# Antibody Fv designs against a Streptomyces beta-galactosidase C-terminal domain-containing protein

Target sequence: MDRIRDEAGVRPVLARPPDGIEAVRRSGTEADHLFLIDHSGAGAEIPAHGVELLTGQSVHGSVSVPAGGVAVVREAR

Starting Fv, with heavy and light chains each numbered sequentially: VH: QVQLLESGGKLVKPGGSLRLSCAASGFTFSKKMMIWIRQAPGKGLEWISYISDDGDNTIYADSLMGRFTISRDNAKNSLYLQMNSLRTEDTAVYYCARRGFERPPGDTAGKLTVHWGQGTLVTVSS VL: DIVMTQSPLSLPVTPGEPASISCRSSQSDLPDILFLLLEWYLQKPGQSPQLLIYLMSSLASGVPDRFSGSGSGTDFTLKISRVEAEDAGVYYCMQLLDLRMTFGGGTKVEIK

Here is the predicted structure of the unmutated complex.
């Protein structure tokens, strides 16, 4: 199933983190929170919308995960 | 190389107003959120306010009861705190601060850094 | 409405000995991951505060590994394995909740 969707270009863009990125989402009554860890050492741009809580970065479509670091996003609904 | 310099602290009477400034250099100011934090003499740290990088979002500590306004001028690399209806309990050193990720030379990972200014003293007294 | 309670308020320590500082949050109804947004700051005499630990246990740049942070639920601990003279100052915990910063009341570490 996932292979067929990938080949047809239907794969959800936000459903699968890049290799080397650990992603944990917690759903809450008021907000969802996305915790992102870069194990690759290269950093990443990850699809997201909301605010990054460690730095206060406004997140409009993507969040920067620092190389070897962490980002925590309060997601906009 | 990040530098933050607060100014404008002085003696004011209760009920008065005062505007503090924070001059920023050594980073792209318009891409960073900014914070005000204060410390009464001999007391602990108290967060005051946050402003987003573009200035469109602000948050205040509830204890301020709407008396303070945070603002920024990104063209001048400057952060401001307008303080109105000052009370003696507002007497404190006021710090501006910047939070961000950096990868210092020799480190393998990006790390959170928090840069603080040296502070400016506001004294509210008759 | 969050209150961060630190203990002890004052901690005299002999150089070379361990030290431990506790911090407790009054906010208990958060998703578990949000309790990781805990930081420790040191304010040395006459200086601005400096970040020591973020994300409960991550060391900030330039902070020696004799410092460590841990926590479970609303209870958090900063440990110094072997205190040095330069460690004197006031230590603050801080819980970050949706960009709001709530500091503890501070723990003064004094070198005997």
């Amino acid at each position: 199933m996932d292979r067929i969707r990938d080949e047809a270009g239907v794969r959800p863009v936000l459903a699968r983190p890049p290799d080397g990125i650990e992603a944990v989402r917690r759903s809450g009554t008021e907000a969802d929170h996305l915790f992102l860890i870069d194990h690759s050492g290269a950093g990443a741009e990850i699809p997201a919308h909301g605010v990054e809580l460690l730095t206060g970065q406004s997140v409009h479509g993507s969040v920067s995960v620092p190389a070897g670091g962490v980002a925590v996003v309060r997601e906009a609904r | 190389q990040v530098q933050l310099l607060e100014s404008g602290g002085k003696l004011v009477k209760p009920g008065g107003s005062l505007r503090l400034s924070c001059a920023a250099s050594g980073f792209t100011f318009s891409k960073k959120m900014m914070i005000w934090i204060r410390q009464a003499p001999g007391k602990g740290l108290e967060w005051i306010s946050y402003i987003s990088d573009d200035g469109d979002n602000t948050i205040y500590a509830d204890s301020l009861m709407g008396r303070f306004t945070i603002s920024r001028d990104n063209a001048k690399n400057s952060l401001y705190l307008q303080m109105n209806s000052l009370r003696t309990e507002d007497t404190a050193v006021y710090y501006c601060a910047r939070r961000g990720f950096e990868r210092p030379p020799g480190d393998t990972a990006g790390k959170l850094t928090v840069h603080w200014g040296q502070g400016t003293l506001v004294t509210v007294s008759s | 409405d969050i209150v961060m309670t630190q203990s002890p308020l004052s901690l005299p320590v002999t150089p070379g000995e361990p030290a431990s500082i506790s911090c407790r949050s009054s906010q208990s109804d958060l998703p578990d991951i949000l309790f990781l947004l805990l930081e420790w700051y040191l304010q040395k005499p006459g200086q601005s505060p400096q970040l020591l630990i973020y994300l409960m246990s991550s060391l900030a740049s330039g902070v020696p590994d004799r410092f460590s942070g841990s926590g479970s639920g609303t209870d958090f601990t900063l440990k110094i394995s072997r205190v040095e003279a330069e460690d004197a100052g006031v230590y603050y915990c801080m819980q970050l909740l949706d960009l709001r910063m709530t500091f503890g009341g501070g723990t003064k570490v004094e070198i005997k």

All structures and binding effects described here were predicted by computation, and none was measured.

Mutant 1. Light L96F replaced a CDR-L3 leucine that only grazed target Leu53 and Leu54. After this substitution, the binder was predicted to bind more loosely than the starting design, which remained the reference. Phe96 rested against target Leu53, and heavy Asp53 and Asp54 gained hydrogen bonds to target Ser58. However, light Ile33 lost target Val24 and Arg26, and light Leu34 lost target His33. The larger ring may have tilted CDR-L1 away from the target's strands.

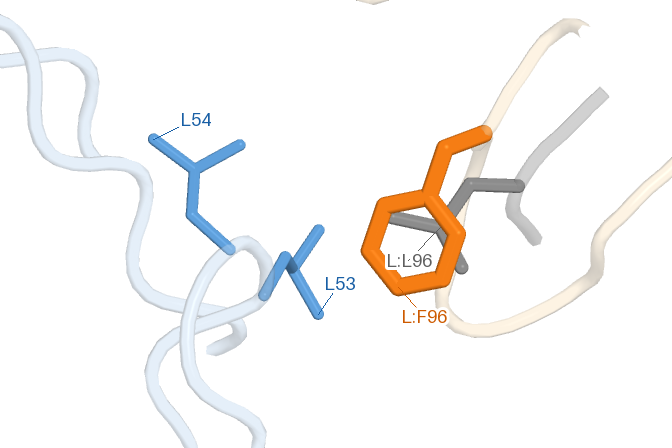
Light L96F beside target Leu53 and Leu54, with the old side chain in gray, the new one in orange and target residues in blue. Each close-up shows one of several predicted models, with close polar atoms joined by dashes; the discussion ignores those that don't recur across predictions.

Mutant 2. Light L96I+D98T+L99I changed CDR-L3, where Leu96 brushed target Leu53 and Leu54, Asp98 formed a salt bridge with target Arg74, and Leu99 lay against target Val51 and Leu53. Relative to the reference, these substitutions greatly weakened the predicted association. The complex could not be modelled reliably. Losing the charge pair and introducing beta-branched side chains were both plausible causes.

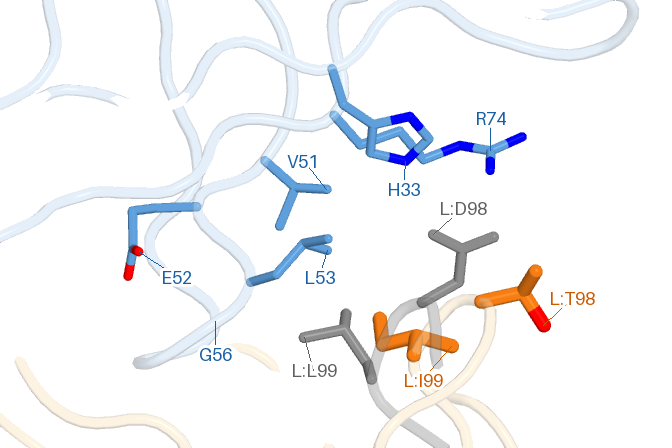
Light L99I and D98T laid onto the earlier design's pose, near target His33, Val51, Leu53 and Arg74.

Mutant 3. Light P31F replaced a CDR-L1 proline at the edge of contact with target Arg26. The computed effect was favorable for binding, and this mutant became the reference. Phe31 was just as marginal a partner for Arg26, while heavy Met33 lost target Thr55 and light Leu36 lost target Phe35. The contacts did not explain the gain, though removing proline may have let the loop settle differently.

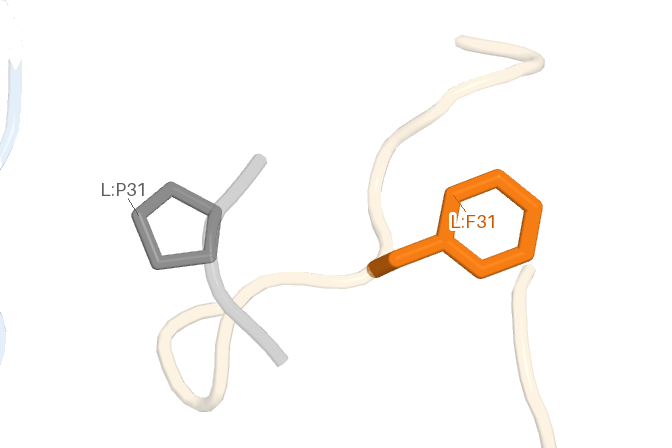
Light P31F, with the old binder laid onto the new pose and no target residue close enough to draw.

Mutant 4. Heavy K31T was combined with light D32E+D98L. The backbone of heavy Lys31 hydrogen-bonded to target Gln57, and light Asp32 paired with target Arg26. Light Asp98 now had a hydrogen bond to target His33 as well as its salt bridge to Arg74. The binder was predicted to underperform the reference badly, and no dependable structure emerged. Leucine could make neither polar interaction of Asp98, making it a likely but unproven cause.

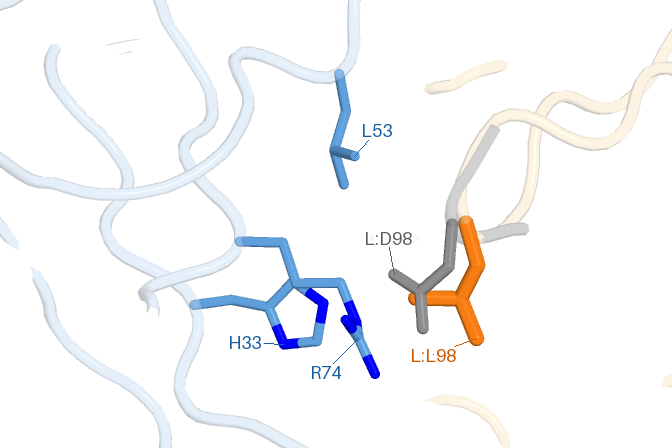
Light D98L near target His33, Leu53 and Arg74.

Mutant 5. Light D98Y changed only the aspartate that engaged target His33 and Arg74. This mutant was expected to bind far less avidly than the reference. Tyr98 kept a hydrogen bond to His33 and lay against both residues, but the salt bridge was gone. Light Phe31 and Leu36 picked up target Gly28 and Phe35, respectively, while heavy Arg99, heavy Phe101 and light Leu99 lost target Thr55, Glu52 and Val51. The result suggested that aromatic contact could not replace a compact negative charge beside Arg74.

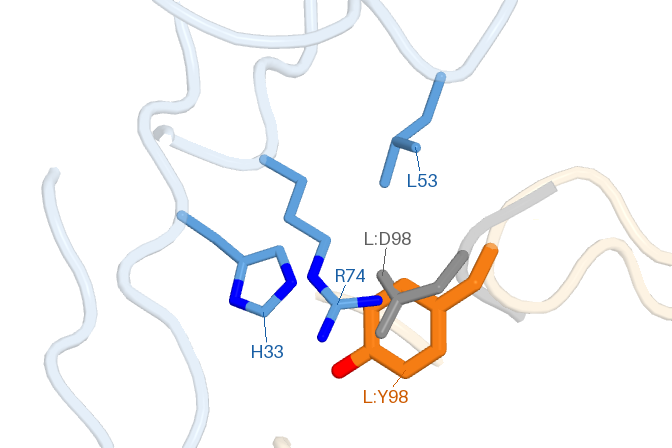
Light D98Y near target His33, Leu53 and Arg74.

Mutant 6. Heavy L112K was combined with light L36F+L55W. Heavy Leu112 touched target Leu54, light Leu36 had no stable partner, and light Leu55 touched target Leu54 and Val70. The variant showed sharply reduced predicted binding, and its placement on the target was uncertain. A charge beside Leu54 or crowding by the new rings could have been responsible.

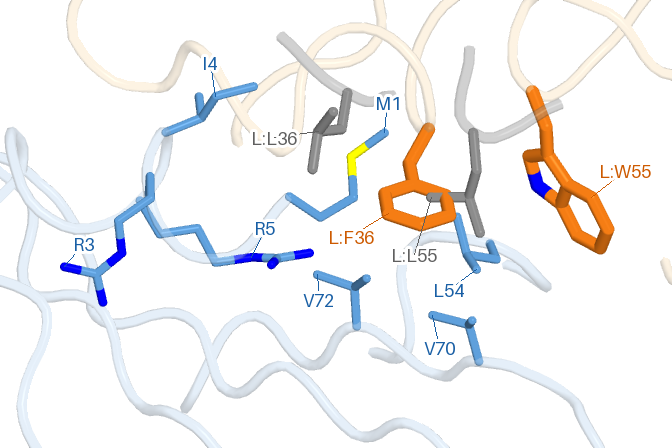
Light L55W and L36F near target Met1, Ile4, Leu54, Val70 and Val72.

Mutant 7. Light F35Y+L37V+L96V altered Phe35, which had no lasting target contact, Leu37, which met target Leu53 and Val72, and Leu96, which met target Leu53. After these substitutions, the binder was predicted to bind much more loosely. No trustworthy complex was obtained. The shorter valines may have left the hydrophobic patch around Leu53 underfilled, although the added hydroxyl could not be ruled out.

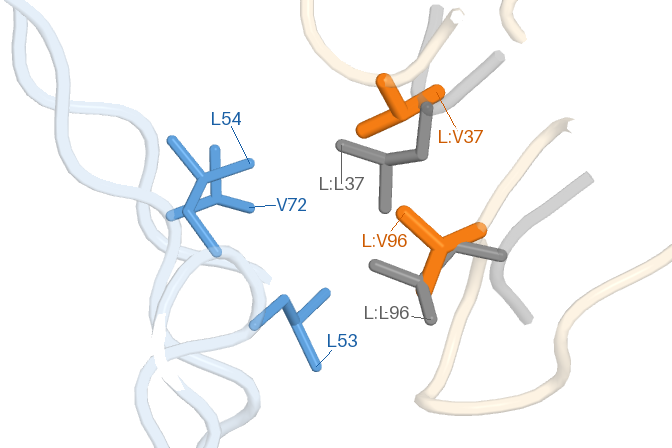
Light L37V and L96V near target Leu53, Leu54 and Val72.

Mutant 8. Heavy M33A shortened a CDR-H1 methionine lying against target Gly56. Relative to the reference, it strengthened the predicted association, and it was carried forward. Ala33 kept the same contact. Because glycine leaves the target's backbone exposed, a methyl group probably covered it adequately without the cost of fitting a long, flexible side chain.

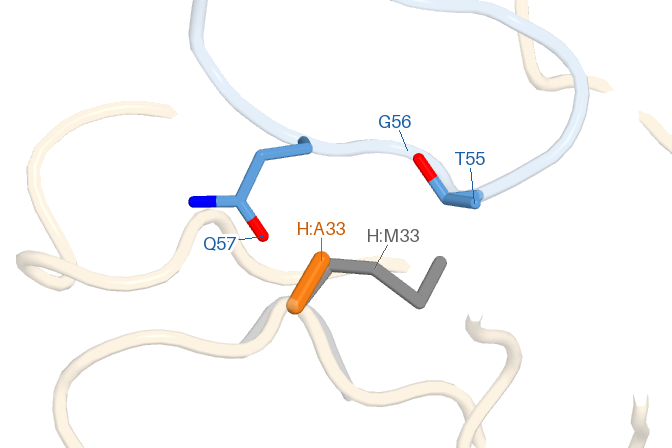
Heavy M33A beside target Thr55, Gly56 and Gln57.

Mutant 9. Heavy D53L was combined with light D32E+D98I. Heavy Asp53 hydrogen-bonded to target Gln57 and Ser58, light Asp32 skimmed target Arg26, and light Asp98 engaged target His33 and Arg74. The computed effect was strongly unfavorable for binding, and the binding mode was unresolved. Hydrophobic side chains at heavy 53 and light 98 probably left polar partners unsatisfied, though their effects could not be separated.

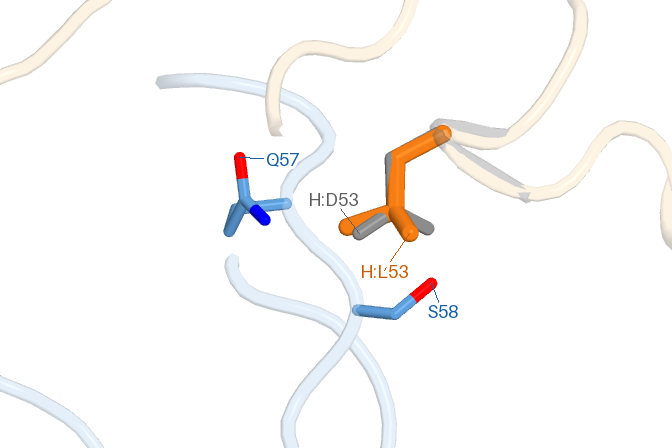
Heavy D53L laid onto the earlier design's pose, beside target Gln57 and Ser58.

Mutant 10. Heavy A109H enlarged a CDR-H3 alanine that touched target Gly68. The binder was predicted to perform much like the reference, so alanine was retained. His109 touched the same glycine and found no new partner, suggesting that the site had room for a ring but little use for one.

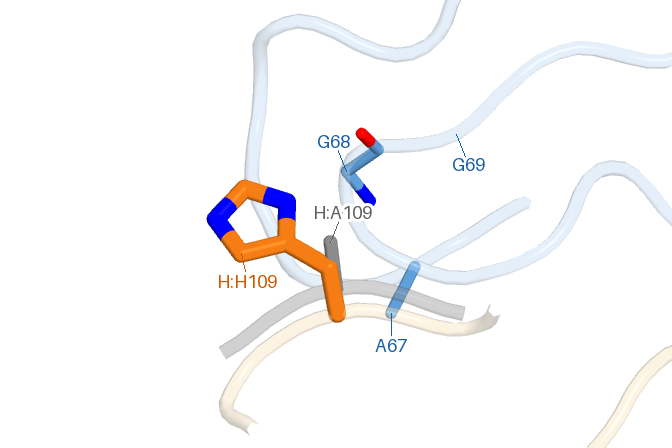
Heavy A109H beside target Ala67, Gly68 and Gly69.

Mutant 11. Heavy F101W+G110Y was combined with light L55F. Heavy Phe101 contacted target Glu52, Leu54, Thr55, Pro66 and Ala71, heavy Gly110 made a backbone-to-backbone hydrogen bond with target Ala67, and light Leu55 touched target Leu54 and Val70. This mutant was expected to bind more avidly than the reference and replaced it. Trp101 sat against target Pro66, Gly69 and Val70, while Tyr110 kept the backbone bond and covered Pro66 and Ala67. Light Phe55 reached target Met1, Phe35, Ile37 and Val70. Heavy Arg99 lost target Thr55, and heavy Ala109 lost target Gly68. The larger rings probably buried more nonpolar surface, but none could be credited individually.

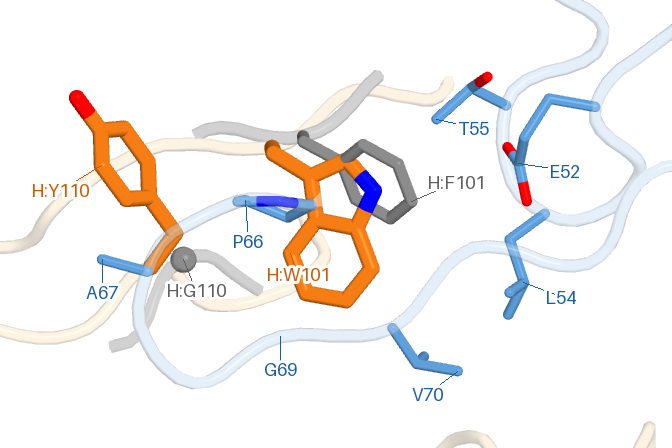
Heavy F101W and G110Y near target Leu54, Thr55, Pro66, Ala67, Gly69 and Val70.

Mutant 12. Heavy D53Y+Y110H was combined with light L37V. Heavy Asp53 hydrogen-bonded to target Ser58, heavy Tyr110 engaged target Pro66 and Ala67, and light Leu37 touched target Val72. The variant showed greatly reduced predicted binding and could not be placed with confidence. Bulk beside Ser58, a more polar ring over Pro66 or a shorter reach toward Val72 could each have contributed.

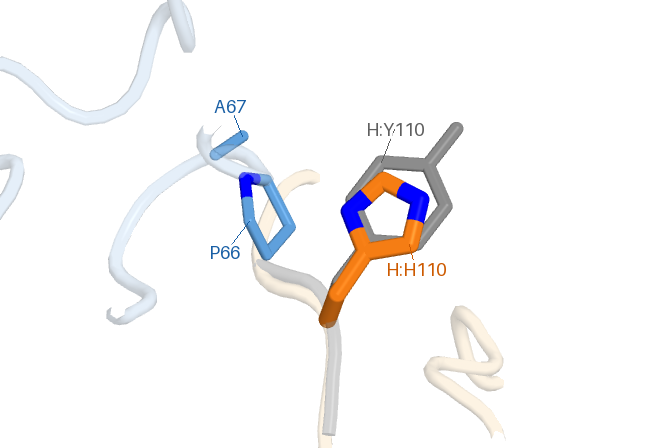
Heavy Y110H beside target Pro66 and Ala67.

Mutant 13. Heavy R99I replaced the CDR-H3 arginine that hydrogen-bonded to the backbone of target Leu54. After this substitution, the binder was predicted to bind far more loosely. Ile99 made no consistent contact, and the Fv shifted. Heavy Asn57 and Trp101 gained target Val51 and Thr55, respectively, but Trp101 lost target Gly69 and heavy Tyr110 lost both its bond and its packing with target Ala67. Arginine's long, hydrogen-bonding side chain apparently helped hold CDR-H3 in register.

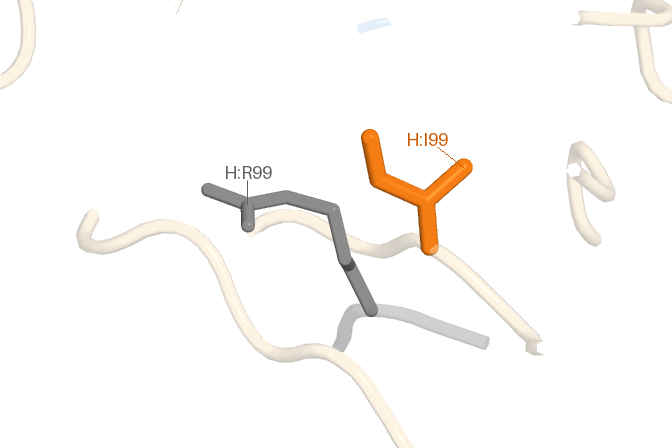
Heavy R99I, with the old binder laid onto the new pose and no target residue near enough to draw.

Mutant 14. Heavy R99G was combined with light L96Y+L99P. Heavy Arg99 bonded to the backbone of target Leu54, light Leu96 touched target Leu53, and light Leu99 touched target Val51 and Leu53. Relative to the reference, the predicted association was severely weakened, and no reliable structure was found. The outcome was consistent with the earlier single substitutions at heavy 99 and light 96, and proline may also have distorted CDR-L3.

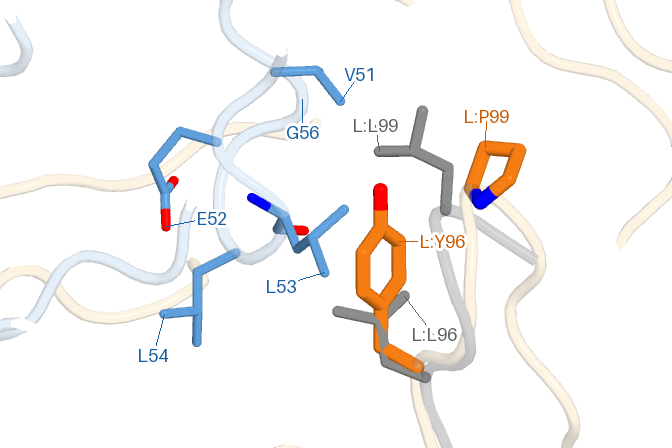
Light L99P and L96Y laid onto the earlier design's pose, near target Val51, Leu53 and Leu54.

Mutant 15. Heavy D53S+Y110I was combined with light F31D. Heavy Asp53 bonded to target Ser58, heavy Tyr110 engaged target Pro66 and Ala67, and light Phe31 had no persistent contact. The computed effect was unfavorable for binding. Light Asp31 formed a salt bridge with target Arg26, but heavy Ser53 found no steady partner and heavy Ile110 kept only Pro66. Heavy Arg99 regained target Thr55, heavy Trp101 traded target Gly69 for Leu54 and Thr55, and light Leu34 lost Arg26. The new charge pair apparently did not offset the lost interactions.

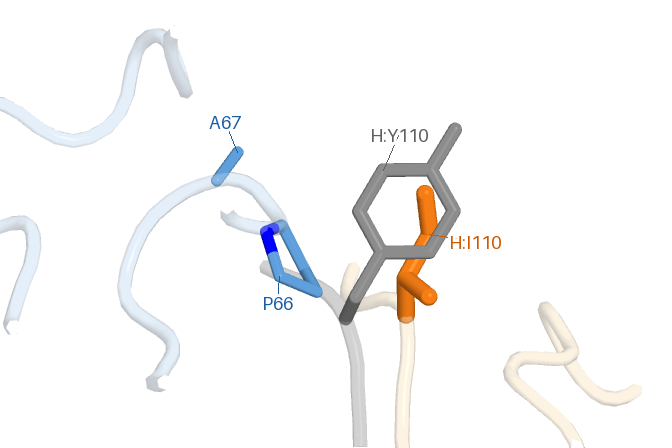
Heavy Y110I beside target Pro66 and Ala67.

The best design was mutant 11, carrying heavy M33A+F101W+G110Y and light P31F+L55F. It had a confidently modelled interface and was predicted to bind far better than the starting Fv.

Final sequence: VH: QVQLLESGGKLVKPGGSLRLSCAASGFTFSKKAMIWIRQAPGKGLEWISYISDDGDNTIYADSLMGRFTISRDNAKNSLYLQMNSLRTEDTAVYYCARRGWERPPGDTAYKLTVHWGQGTLVTVSS VL: DIVMTQSPLSLPVTPGEPASISCRSSQSDLFDILFLLLEWYLQKPGQSPQLLIYFMSSLASGVPDRFSGSGSGTDFTLKISRVEAEDAGVYYCMQLLDLRMTFGGGTKVEIK

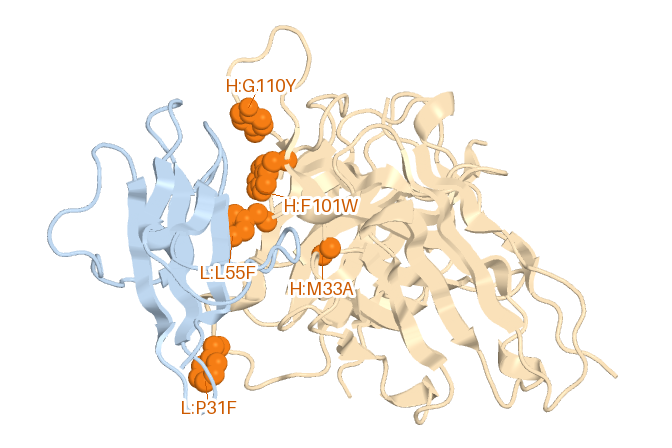
The whole final complex, with the target in pale blue, the binder in pale orange and side chains that differ from the start as orange spheres.

For this target, the predictions favored polar anchors around a hydrophobic center. The best-supported anchors were light Asp98, a short acid facing target His33 and Arg74, and heavy Arg99, reaching the backbone of target Leu54. Heavy Tyr50 and Asp53 also hydrogen-bonded to target Gly56 and Ser58, but neither was tested alone. Aliphatic side chains at light 33, 34, 37, 96 and 99 and heavy 112 covered target Val24, Phe35, Val51, Leu53, Leu54 and Val72.

The predictions also favored a small residue at heavy 33 against target Gly56 and, for unclear reasons, phenylalanine over proline at light 31. Aromatics at heavy 101, heavy 110 and light 55 were favored as a set, spanning the target's Pro66 loop and the strand surface around Ile37 and Val70. Histidine at heavy 109 added nothing. The clearest changes to avoid were removing either main anchor and enlarging light Leu96. Replacing heavy Asp53 or shortening light Leu37 also looked risky, though only in combination with other substitutions.